Student: The target is a peptidase C1A papain C-terminal domain-containing protein from Bdelloidea.

Target sequence: MVLSVVSTEVIESLHAIKTKKLVQGSSARVYDCCQTIDDPFDCLKNLTGICRQSDYPDILRQCNPNQCTIYAKFDTINRLTSKSEMTMLSWIQDSTLWAGIDASAESFMLYDKGVYDVSNCEQTIWDHVIQIVGYGVEEGRPFWICKNSWGETWGEQGYIRIVRGKNMCGIATHVIQLDSKQTSGAIRSHNIISIYFLVLLVTMAAKMGDQFN

Starting antibody Fv: VH: EVQLQESGPSLVKPSQTLSLTCSVTGDSDINTPWSWIRKFPGNKLEYMGYIGGPDYTNYHPSLKSRISITRDTSKNQYYLQLNSVTTEDTATYYCARNLVYYWGQGTSVTVSS VL: DIVLTQSPATLSVTPGDSVSLSCRASQSDEHSLHWYQQKSHESPRLLIKYFSILVSGIPSRFSGSGSGTDFTLSINSVETEDFGMYFCQQPDDETITFGGGTKLEIK

Backbone model:
């Protein structure tokens, strides 16, 4: 289920960047129709995108792909092969990222706040998926801002800051960016994507420690 | 609209330190990667490094021993220092935002005696 | 190291011609290649992201394509303001790499 949720969220955010409207997609449809051991994006490209959650609200345990109308789509699937967090930094300028990580450490399950930097997680396997939504630096420590799918009471209002530059828990090992072709000649400005995501996420992340108290 | 303008000396002597300033106007995000890039005679471009926040820097491996990138958030300014320059450091220097997406006007620097 | 090789080094054309500029990457697997234009006495500006996505405000006569390690910037019916330098660019492990550039000049 985490694969379906995060995969839906990456497409939702791509649509929101383009249209300035966040519409909840159906992770239930992704679950029913795109069961895979890795990522569902080739399957979703064949299905031409995702539907609204309101039009496909519940897991049916059978694929009814035409129950709803596609509202958000993507054109390209870029899979990171270099483990380069510099490449991820370039990619995040335009879109959120799908990332597999090793979340098996107890410290991940019990994560409350701060920049997550541990020594006992794997860099070659993954058992969990997160959405990388931003980045930042705190006291010389660069980090990724990641949305987890364990509810708003976990971590920093449902988010975790993971140290950047060390392939922490394999965060750079299984990374996917989606992008959407406009017509030739019409592509959204980088300024628009930065303003949208940085205002929403950096303000929340920067104030979590202060505002929560 | 964010605007970037480089400034500094146009002539520097060999073995000295090149110091440049990038002045930013408009909205800026402290966490956005702010880069320095240079263009050599002959039109070759070289990424030099970035600063992403007040304390974090990334430098091109060939420059690590003599480059420093810093910032002053109160002035909305970014600084490049390149130590021990030679004539091979003669170039036009640019600052850029979002790594190398949006470039400033550039400033020409000649290293000669 | 990743090397971006641009060809030709110089391309002389008459306004109205259609042209293609080549960028070859030494390693294939990422769609992170961007194209920049630098006109005389101007700073570089981003034209195309991810080998084929045209940046907002760039004329539709520009397009990009590519597969594997071979990428092409195309200009359909070159205009006089199009003359200048063109660079491809992509990230590398710990750095960023630019191609050597193609000069587009009037014949």
């Amino acid at each position: 289920m985490v694969l379906s949720v995060v995969s839906t969220e990456v497409i939702e955010s791509l649509h929101a960047i383009k249209t300035k409207k966040l519409v909840q997609g159906s992770s239930a449809r992704v679950y029913d129709c795109c069961q895979t051991i890795d990522d569902p994006f080739d399957c979703l490209k064949n299905l031409t995108g995702i539907c609204r959650q309101s039009d496909y609200p519940d897991i049916l345990r059978q694929c009814n792909p035409n129950q709803c109308t596609i509202y958000a789509k993507f054109d390209t699937i870029n899979r990171l092969t270099s483990k380069s967090e510099m490449t991820m930094l370039s990619w995040i300028q335009d879109s959120t990222l799908w990332a597999g990580i090793d979340a098996s450490a107890e410290s991940f399950m019990l994560y409350d706040k701060g920049v997550y930097d541990v020594s006992n997680c794997e860099q070659t396997i993954w058992d969990h998926v997160i959405q990388i939504v931003g980045y930042g630096v705190e006291e010389g420590r660069p980090f990724w801002i990641c949305k987890n799918s364990w509810g708003e009471t976990w971590g920093e209002q449902g988010y975790i800051r993971i140290v950047r530059g060390k392939n922490m828990c394999g965060i750079a090992t299984h990374v996917i960016q989606l992008d959407s072709k406009q017509t030739s000649g019409a592509i959204r400005s980088h300024n628009i994507i930065s303003i949208y995501f940085l205002v929403l996420l950096v303000t929340m992340a920067a104030k979590m420690g202060d505002q929560f108290n | 609209e964010v605007q970037l303008q480089e400034s500094g000396p146009s002539l520097v002597k060999p073995s000295q330190t090149l110091s440049l300033t990038c002045s930013v106007t408009g909205d800026s995000d402290i966490n956005t990667p702010w880069s320095w890039i240079r263009k050599f005679p002959g039109n070759k471009l070289e990424y030099m490094g970035y600063i992403g926040g007040p304390d974090y820097t990334n430098y091109h491996p060939s420059l690590k021993s003599r480059i420093s990138i810093t910032r002053d958030t109160s002035k909305n300014q970014y600084y490049l220092q390149l130590n021990s320059v030679t004539t091979e450091d003669t170039a036009t220097y640019y600052c850029a935002r979002n790594l190398v997406y949006y470039w400033g006007q550039g400033t020409s620097v000649t290293v000669s005696s | 190291d990743i090397v971006l090789t641009q060809s030709p080094a110089t391309l002389s054309v008459t306004p109205g011609d259609s042209v293609s500029l080549s960028c070859r990457a030494s390693q294939s697997d990422e769609h992170s290649l961007h194209w920049y234009q630098q006109k005389s006495h101007e700073s570089p500006r981003l034209l195309i992201k991810y080998f084929s996505i045209l940046v907002s405000g760039i004329p539709s006569r520009f397009s990009g394509s590519g597969s594997g390690t071979d990428f092409t910037l195309s200009i359909n019916s070159v205009e006089t303001e199009d003359f200048g330098m063109y660079f491809c660019q992509q990230p590398d492990d710990e750095t960023i790499t630019f191609g050597g550039g193609t000069k587009l000049e009037i014949k």

Tutor: All the structures and outcomes we discuss are computed predictions, and none comes from an experiment.

Student: Numbering sequentially along each chain, the first round puts arginine in place of VH Tyr101, in CDR-H3. What happens?

Tutor: The modelled interface improves, and this becomes the working design. The tyrosine lies against the target's Gln93 and Asp94, with a hydrogen bond to Asp94. Arginine forms a salt bridge with that aspartate and hydrogen bonds to Ser90, including its backbone. A long, positive side chain with several hydrogen-bond donors seems well suited to this acidic, polar spot. Other contacts shift too: VL Lys49 leaves the target's Asp94 and pairs with Asp179.

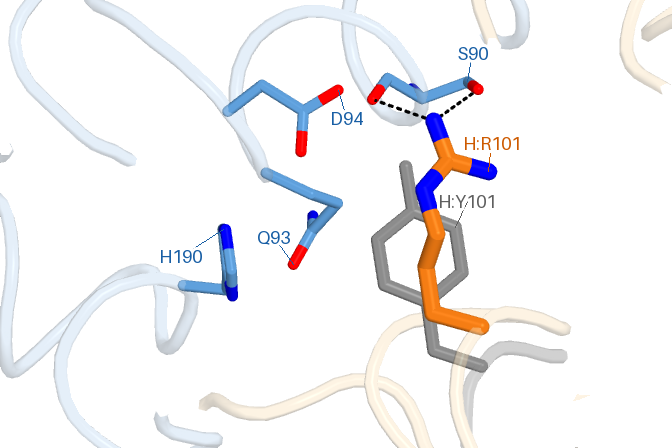
Arginine in place of VH Tyr101 near Ser90 and Asp94, with the old side chain gray, the new one orange and target residues blue. In every panel, a dashed line is a polar contact in that particular model; the text counts only contacts that most of the models share.

Student: What about aspartate in place of VL His31, in CDR-L1?

Tutor: That is far inferior by the score, so the histidine stays. Its ring rests against the target's Asn78 and hydrogen bonds to it, whereas aspartate only grazes that residue. VL Tyr50 also loses its contact with Asn78. The shorter, negative side chain probably cannot replace the ring's combination of surface and hydrogen bonding.

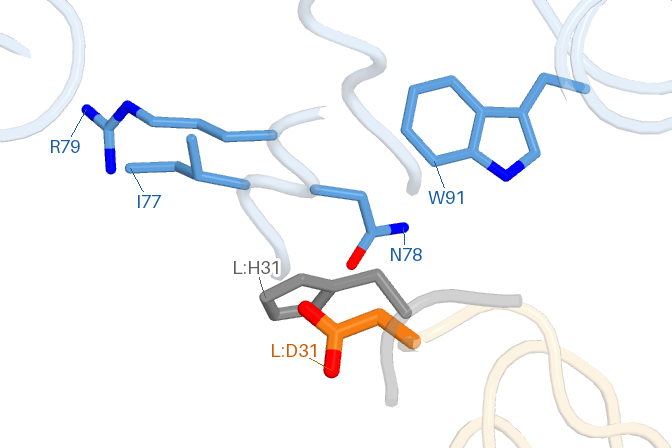
Aspartate in place of VL His31, with target residues Asn78, Arg79 and Trp91.

Student: Suppose we put tyrosine in place of VL His31 and leucine in place of VL Ser32?

Tutor: The pair underperforms badly in silico and is dropped. In the working design, His31 bonds to the target's Asn78, while Ser32 sits lightly against Thr87 and Trp91. The variant cannot be placed reliably on the target, so there are no new contacts to interpret. Both replacements are larger and might crowd the loop, but neither can be blamed individually.

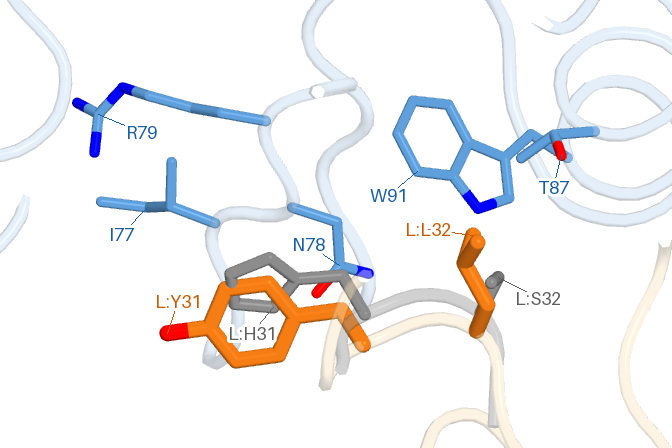
Tyrosine in place of VL His31 and leucine in place of VL Ser32, near the target's Asn78, Thr87 and Trp91.

Student: How does isoleucine in place of VH Asn58, in CDR-H2, fare?

Tutor: It is computed to be unfavorable, and we keep the asparagine. Asn58 only brushes the target's Met86, and isoleucine makes no consistent contact with the target, so its hydrophobic surface finds no partner there. VL Ile96 gains contact with Met86 while VL Tyr50 loses Asn78. These small shifts do not clearly explain the decline.

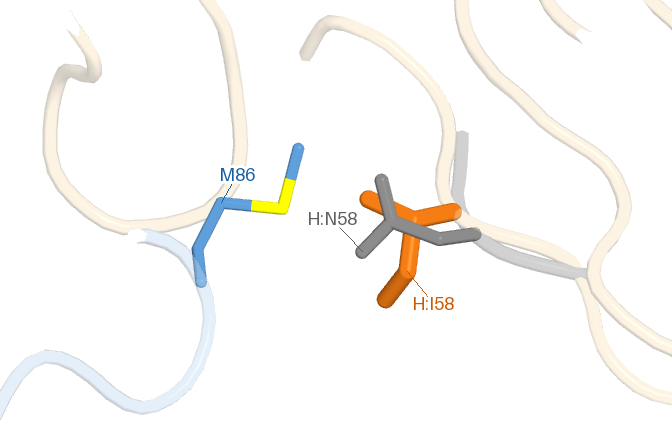
Isoleucine in place of VH Asn58, with the target's Met86.

Student: Next comes leucine in place of VH Asp29, with glutamate in place of VL Asp93.

Tutor: The modelled interface deteriorates sharply, and neither is kept. Beforehand, VH Asp29 in CDR-H1 lies against the target's Ile193, and VL Asp93 in CDR-L3 skims Ser84 and Met86. Leucine beside an isoleucine sounds reasonable, and glutamate preserves the charge, yet together they leave the binding arrangement uncertain. The cause is unresolved.

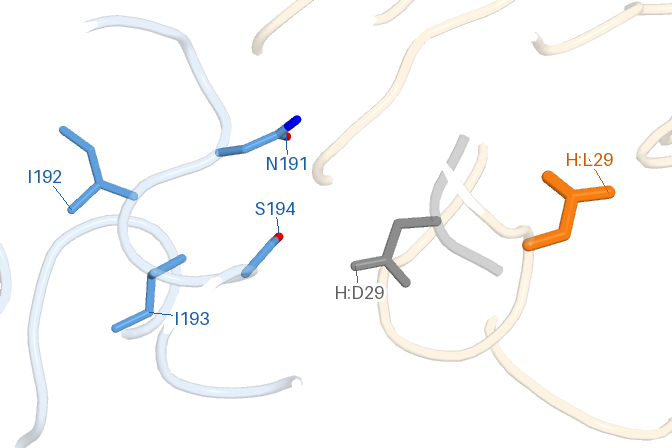
Leucine in place of VH Asp29, with target residues Asn191 to Ser194.

Student: And valine in place of VH Asn58?

Tutor: The score is essentially unchanged, so the working design stands. Like isoleucine, valine gives up the faint touch on the target's Met86 without finding a lasting contact, and VL Ile96 again meets Met86. This time VH Tyr102 loses the target's Ile187. Neither branched hydrophobic residue helps here, though the contacts do not show why valine is better tolerated.

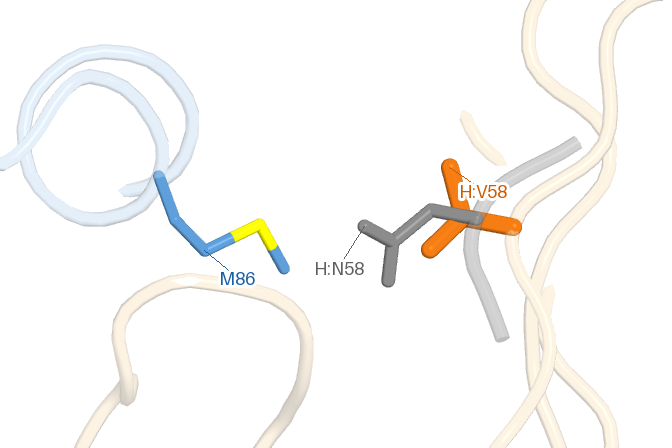
Valine in place of VH Asn58, with the target's Met86.

Student: What does glutamine in place of VL Asp29, in CDR-L1, do?

Tutor: The variant is predicted to bind more weakly and is set aside. Aspartate lies at the edge of the target's Thr81, Ser82 and Thr87, while glutamine holds no stable contact. Elsewhere, VH Pro33 gains the target's Leu89 and VH Tyr102 loses Ile187. The short, charged residue may fit beside these hydroxyl groups better or help shape its own loop, but such light contacts make that tentative.

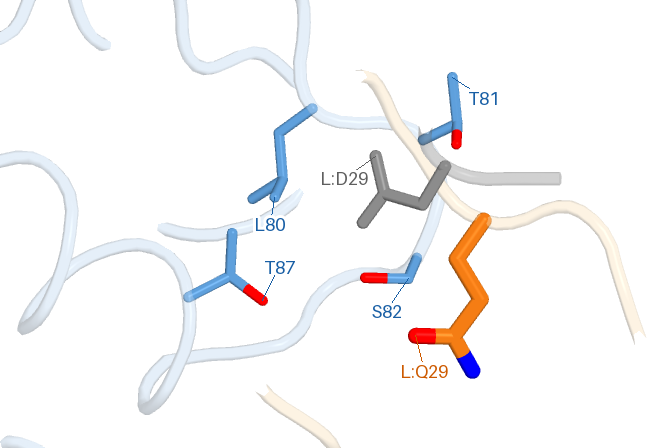
Glutamine in place of VL Asp29, near the target's Thr81, Ser82 and Thr87.

Student: Now take glutamine in place of VL Lys49 and leucine in place of VL Tyr50.

Tutor: This is computed to be strongly unfavorable, so both original residues remain. Lys49, in the framework, forms a salt bridge with the target's Asp179. Tyr50, in CDR-L2, lies against Asn78, Trp91, Asp94, Gln177 and Asp179, and hydrogen bonds to Asp94 and Gln177. The variant has no dependable position on the target. Removing the positive charge, the aromatic ring and its hydroxyl at once plausibly dismantles an anchor, although we cannot divide the cost between the substitutions.

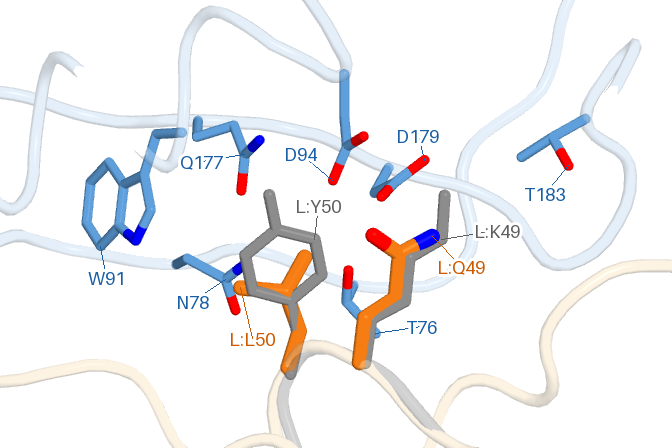
Leucine in place of VL Tyr50 and glutamine in place of VL Lys49, laid onto the earlier design's pose near the target's Trp91, Asp94, Gln177 and Asp179.

Student: What follows from phenylalanine in place of VH Pro54, plus glutamate in place of VL Ser56?

Tutor: A much inferior design by the score, which we discard. In CDR-H2, proline lightly touches the target's Val137 and Gly140, and phenylalanine settles against Val137. In CDR-L2, serine grazes the target's Thr183, whereas glutamate contacts Ser184 and hydrogen bonds to the backbone of Gly185. These look like gains, although VH Asn31 loses the target's Gly136 and VL Tyr50 loses Asn78. Losing proline's rigidity might matter, but the contacts do not account for so large a drop.

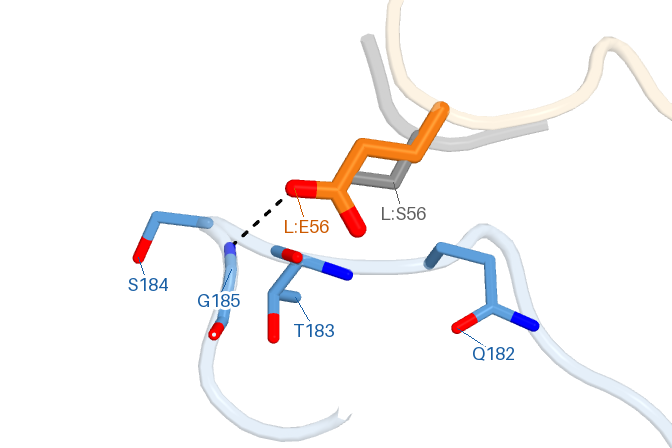
Glutamate in place of VL Ser56, with target residues Gln182 to Gly185.

Student: How about glutamine in place of VH Asn58, together with valine in place of VL Pro91?

Tutor: This pair outperforms the working design in silico, and both substitutions are carried forward. Glutamine brushes the target's Met86 just as asparagine does. Valine, in CDR-L3, keeps proline's contacts with Met86 and Thr87. The additions lie elsewhere: VL Ile53 meets the target's Ser180, and VL Ile96 meets Met86. A snugger hydrophobic fit around the methionine is possible, but the Ile96 contact also appears with the other replacements at VH position 58, which bring no benefit. Neither substitution can take the credit alone.

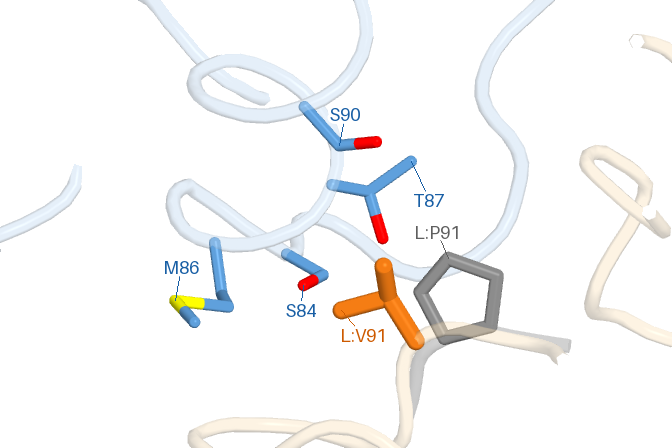
Valine in place of VL Pro91, near the target's Met86 and Thr87.

Student: What is the effect of leucine in place of VH Gly52, in CDR-H2?

Tutor: Tighter binding is predicted, and leucine joins the working design. Glycine, lacking a side chain, hardly reaches the target's Val137. Leucine lies against both Tyr135 and Val137, probably filling space over a hydrophobic patch on the target's strand. VH Asn31 loses its contacts with Tyr135 and Gly136, apparently an affordable price.

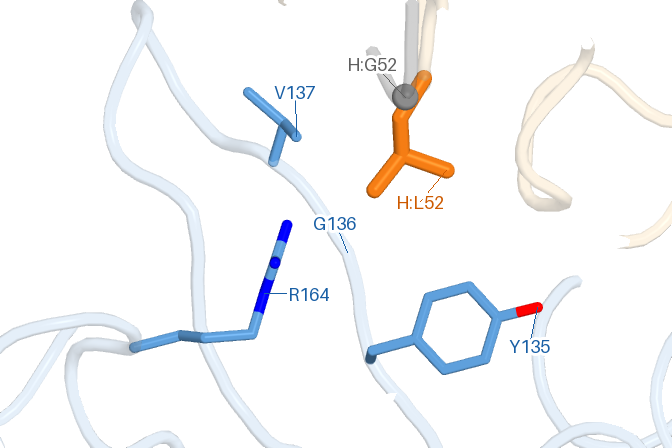
Leucine in place of VH Gly52, near the target's Tyr135 and Val137.

Student: Then consider phenylalanine in place of VH Leu52, with aspartate in place of VH Asn98.

Tutor: The modelled interface deteriorates greatly, so Leu52 and Asn98 stay. Phenylalanine retains the target's Tyr135 and Val137 and adds Gly136. In CDR-H3, however, asparagine's close contact and hydrogen bond with the target's Gln93 dwindle to a faint touch with aspartate. VH Arg101 also loses its hydrogen bonds to Ser90, and VH Pro33 loses Gln93. Aspartate lacks the amide's donor group and adds negative charge in the region of the target's Asp94, which could explain this. The bulkier ring could equally be displacing the binder.

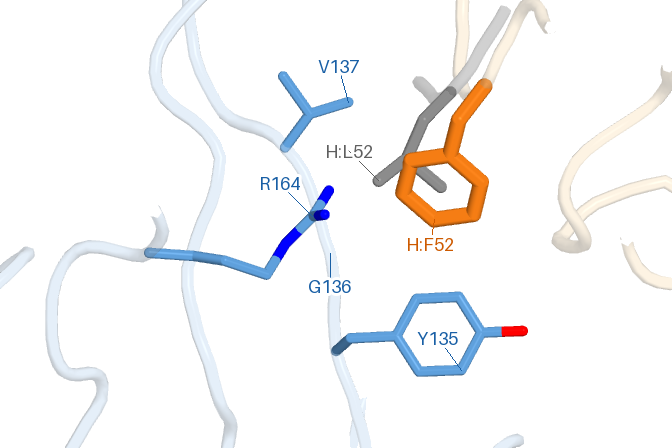
Phenylalanine in place of VH Leu52, near the target's Tyr135, Gly136 and Val137.

Student: And threonine in place of VH Tyr56, also in CDR-H2?

Tutor: It underperforms in silico, and tyrosine is retained. The ring spans the target's Val137 and Pro142, while threonine reaches only Val137. VH Arg101 loses a hydrogen bond to Ser90 as well. Aromatic rings often stack well on proline, so the lost coverage is a likely cause.

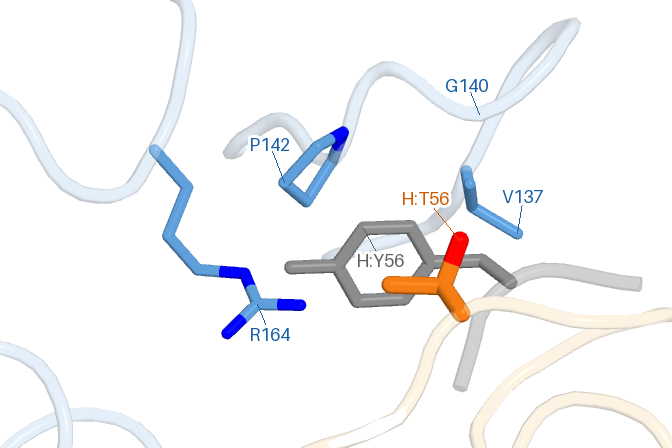
Threonine in place of VH Tyr56, near the target's Val137 and Pro142.

Student: What happens with valine in place of VH Asp27 and glutamate in place of VL Ser56?

Tutor: The pair is computed to be about neutral and is not adopted. Neither residue at VH position 27, in CDR-H1, has a persistent target contact. Glutamate keeps the contact that serine now has with the target's Gln182 and adds a salt bridge with Arg188, while VL His31 gains a hydrogen bond to Thr87. An exposed salt bridge may barely repay the cost of shedding water. Glutamate's tolerance here also casts suspicion on VH Phe54 in their earlier pairing, though the background differs.

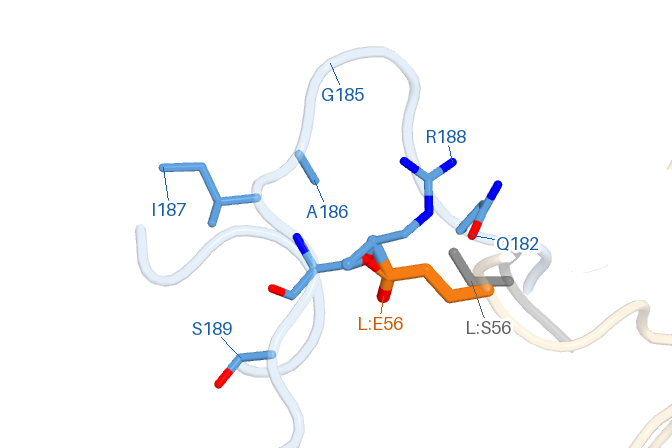
Glutamate in place of VL Ser56, near the target's Gln182 and Arg188.

Student: Which design is best overall?

Tutor: The one with Leu52, Gln58 and Arg101 in VH and Val91 in VL. It is far superior to the start by the score, and its interface is predicted with confidence.

Final design: VH: EVQLQESGPSLVKPSQTLSLTCSVTGDSDINTPWSWIRKFPGNKLEYMGYILGPDYTQYHPSLKSRISITRDTSKNQYYLQLNSVTTEDTATYYCARNLVRYWGQGTSVTVSS VL: DIVLTQSPATLSVTPGDSVSLSCRASQSDEHSLHWYQQKSHESPRLLIKYFSILVSGIPSRFSGSGSGTDFTLSINSVETEDFGMYFCQQVDDETITFGGGTKLEIK

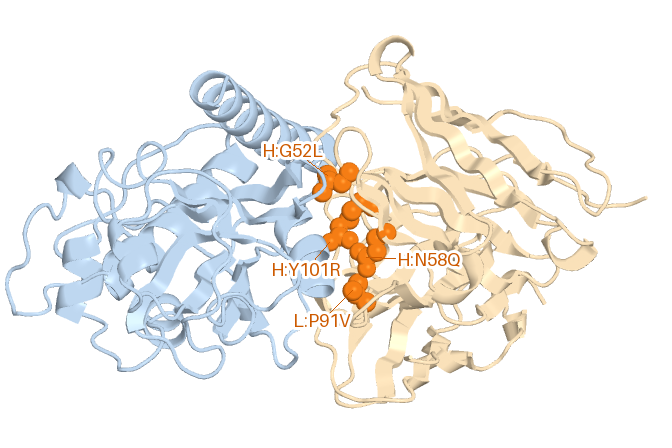
The whole final complex, with the target pale blue, the binder pale orange and side chains that differ from the start as orange spheres.

Student: So what does this target want from a binder?

Tutor: The predictions favor polar partners along the target's helix from Ser90 to Asp94: arginine at VH 101 for Ser90 and Asp94, and an amide at VH 98 for Gln93. They favor keeping VL Tyr50 against the target's Trp91, Asp94 and Gln177, with positive VL Lys49 beside Asp179.

Hydrophobic coverage carries much of the rest. VH Leu52 and Tyr56 cover the target's Tyr135, Val137 and Pro142, while VH Tyr50, VH Leu99, VL Val91 and VL Ile96 gather around Met86 and Leu89.

The predictions discourage shrinking VH Tyr56, putting isoleucine at VH 58, and disturbing VL Asp29 or His31. Judged only as pairs, enlarging VL 31 and 32, stripping VL 49 and 50 of their charge and ring, and combining VH Phe52 with Asp98 are also best avoided. Extra contacts at the rim bring no evident gain, so the modelled priority is to fill hydrophobic space while preserving the central polar bonds.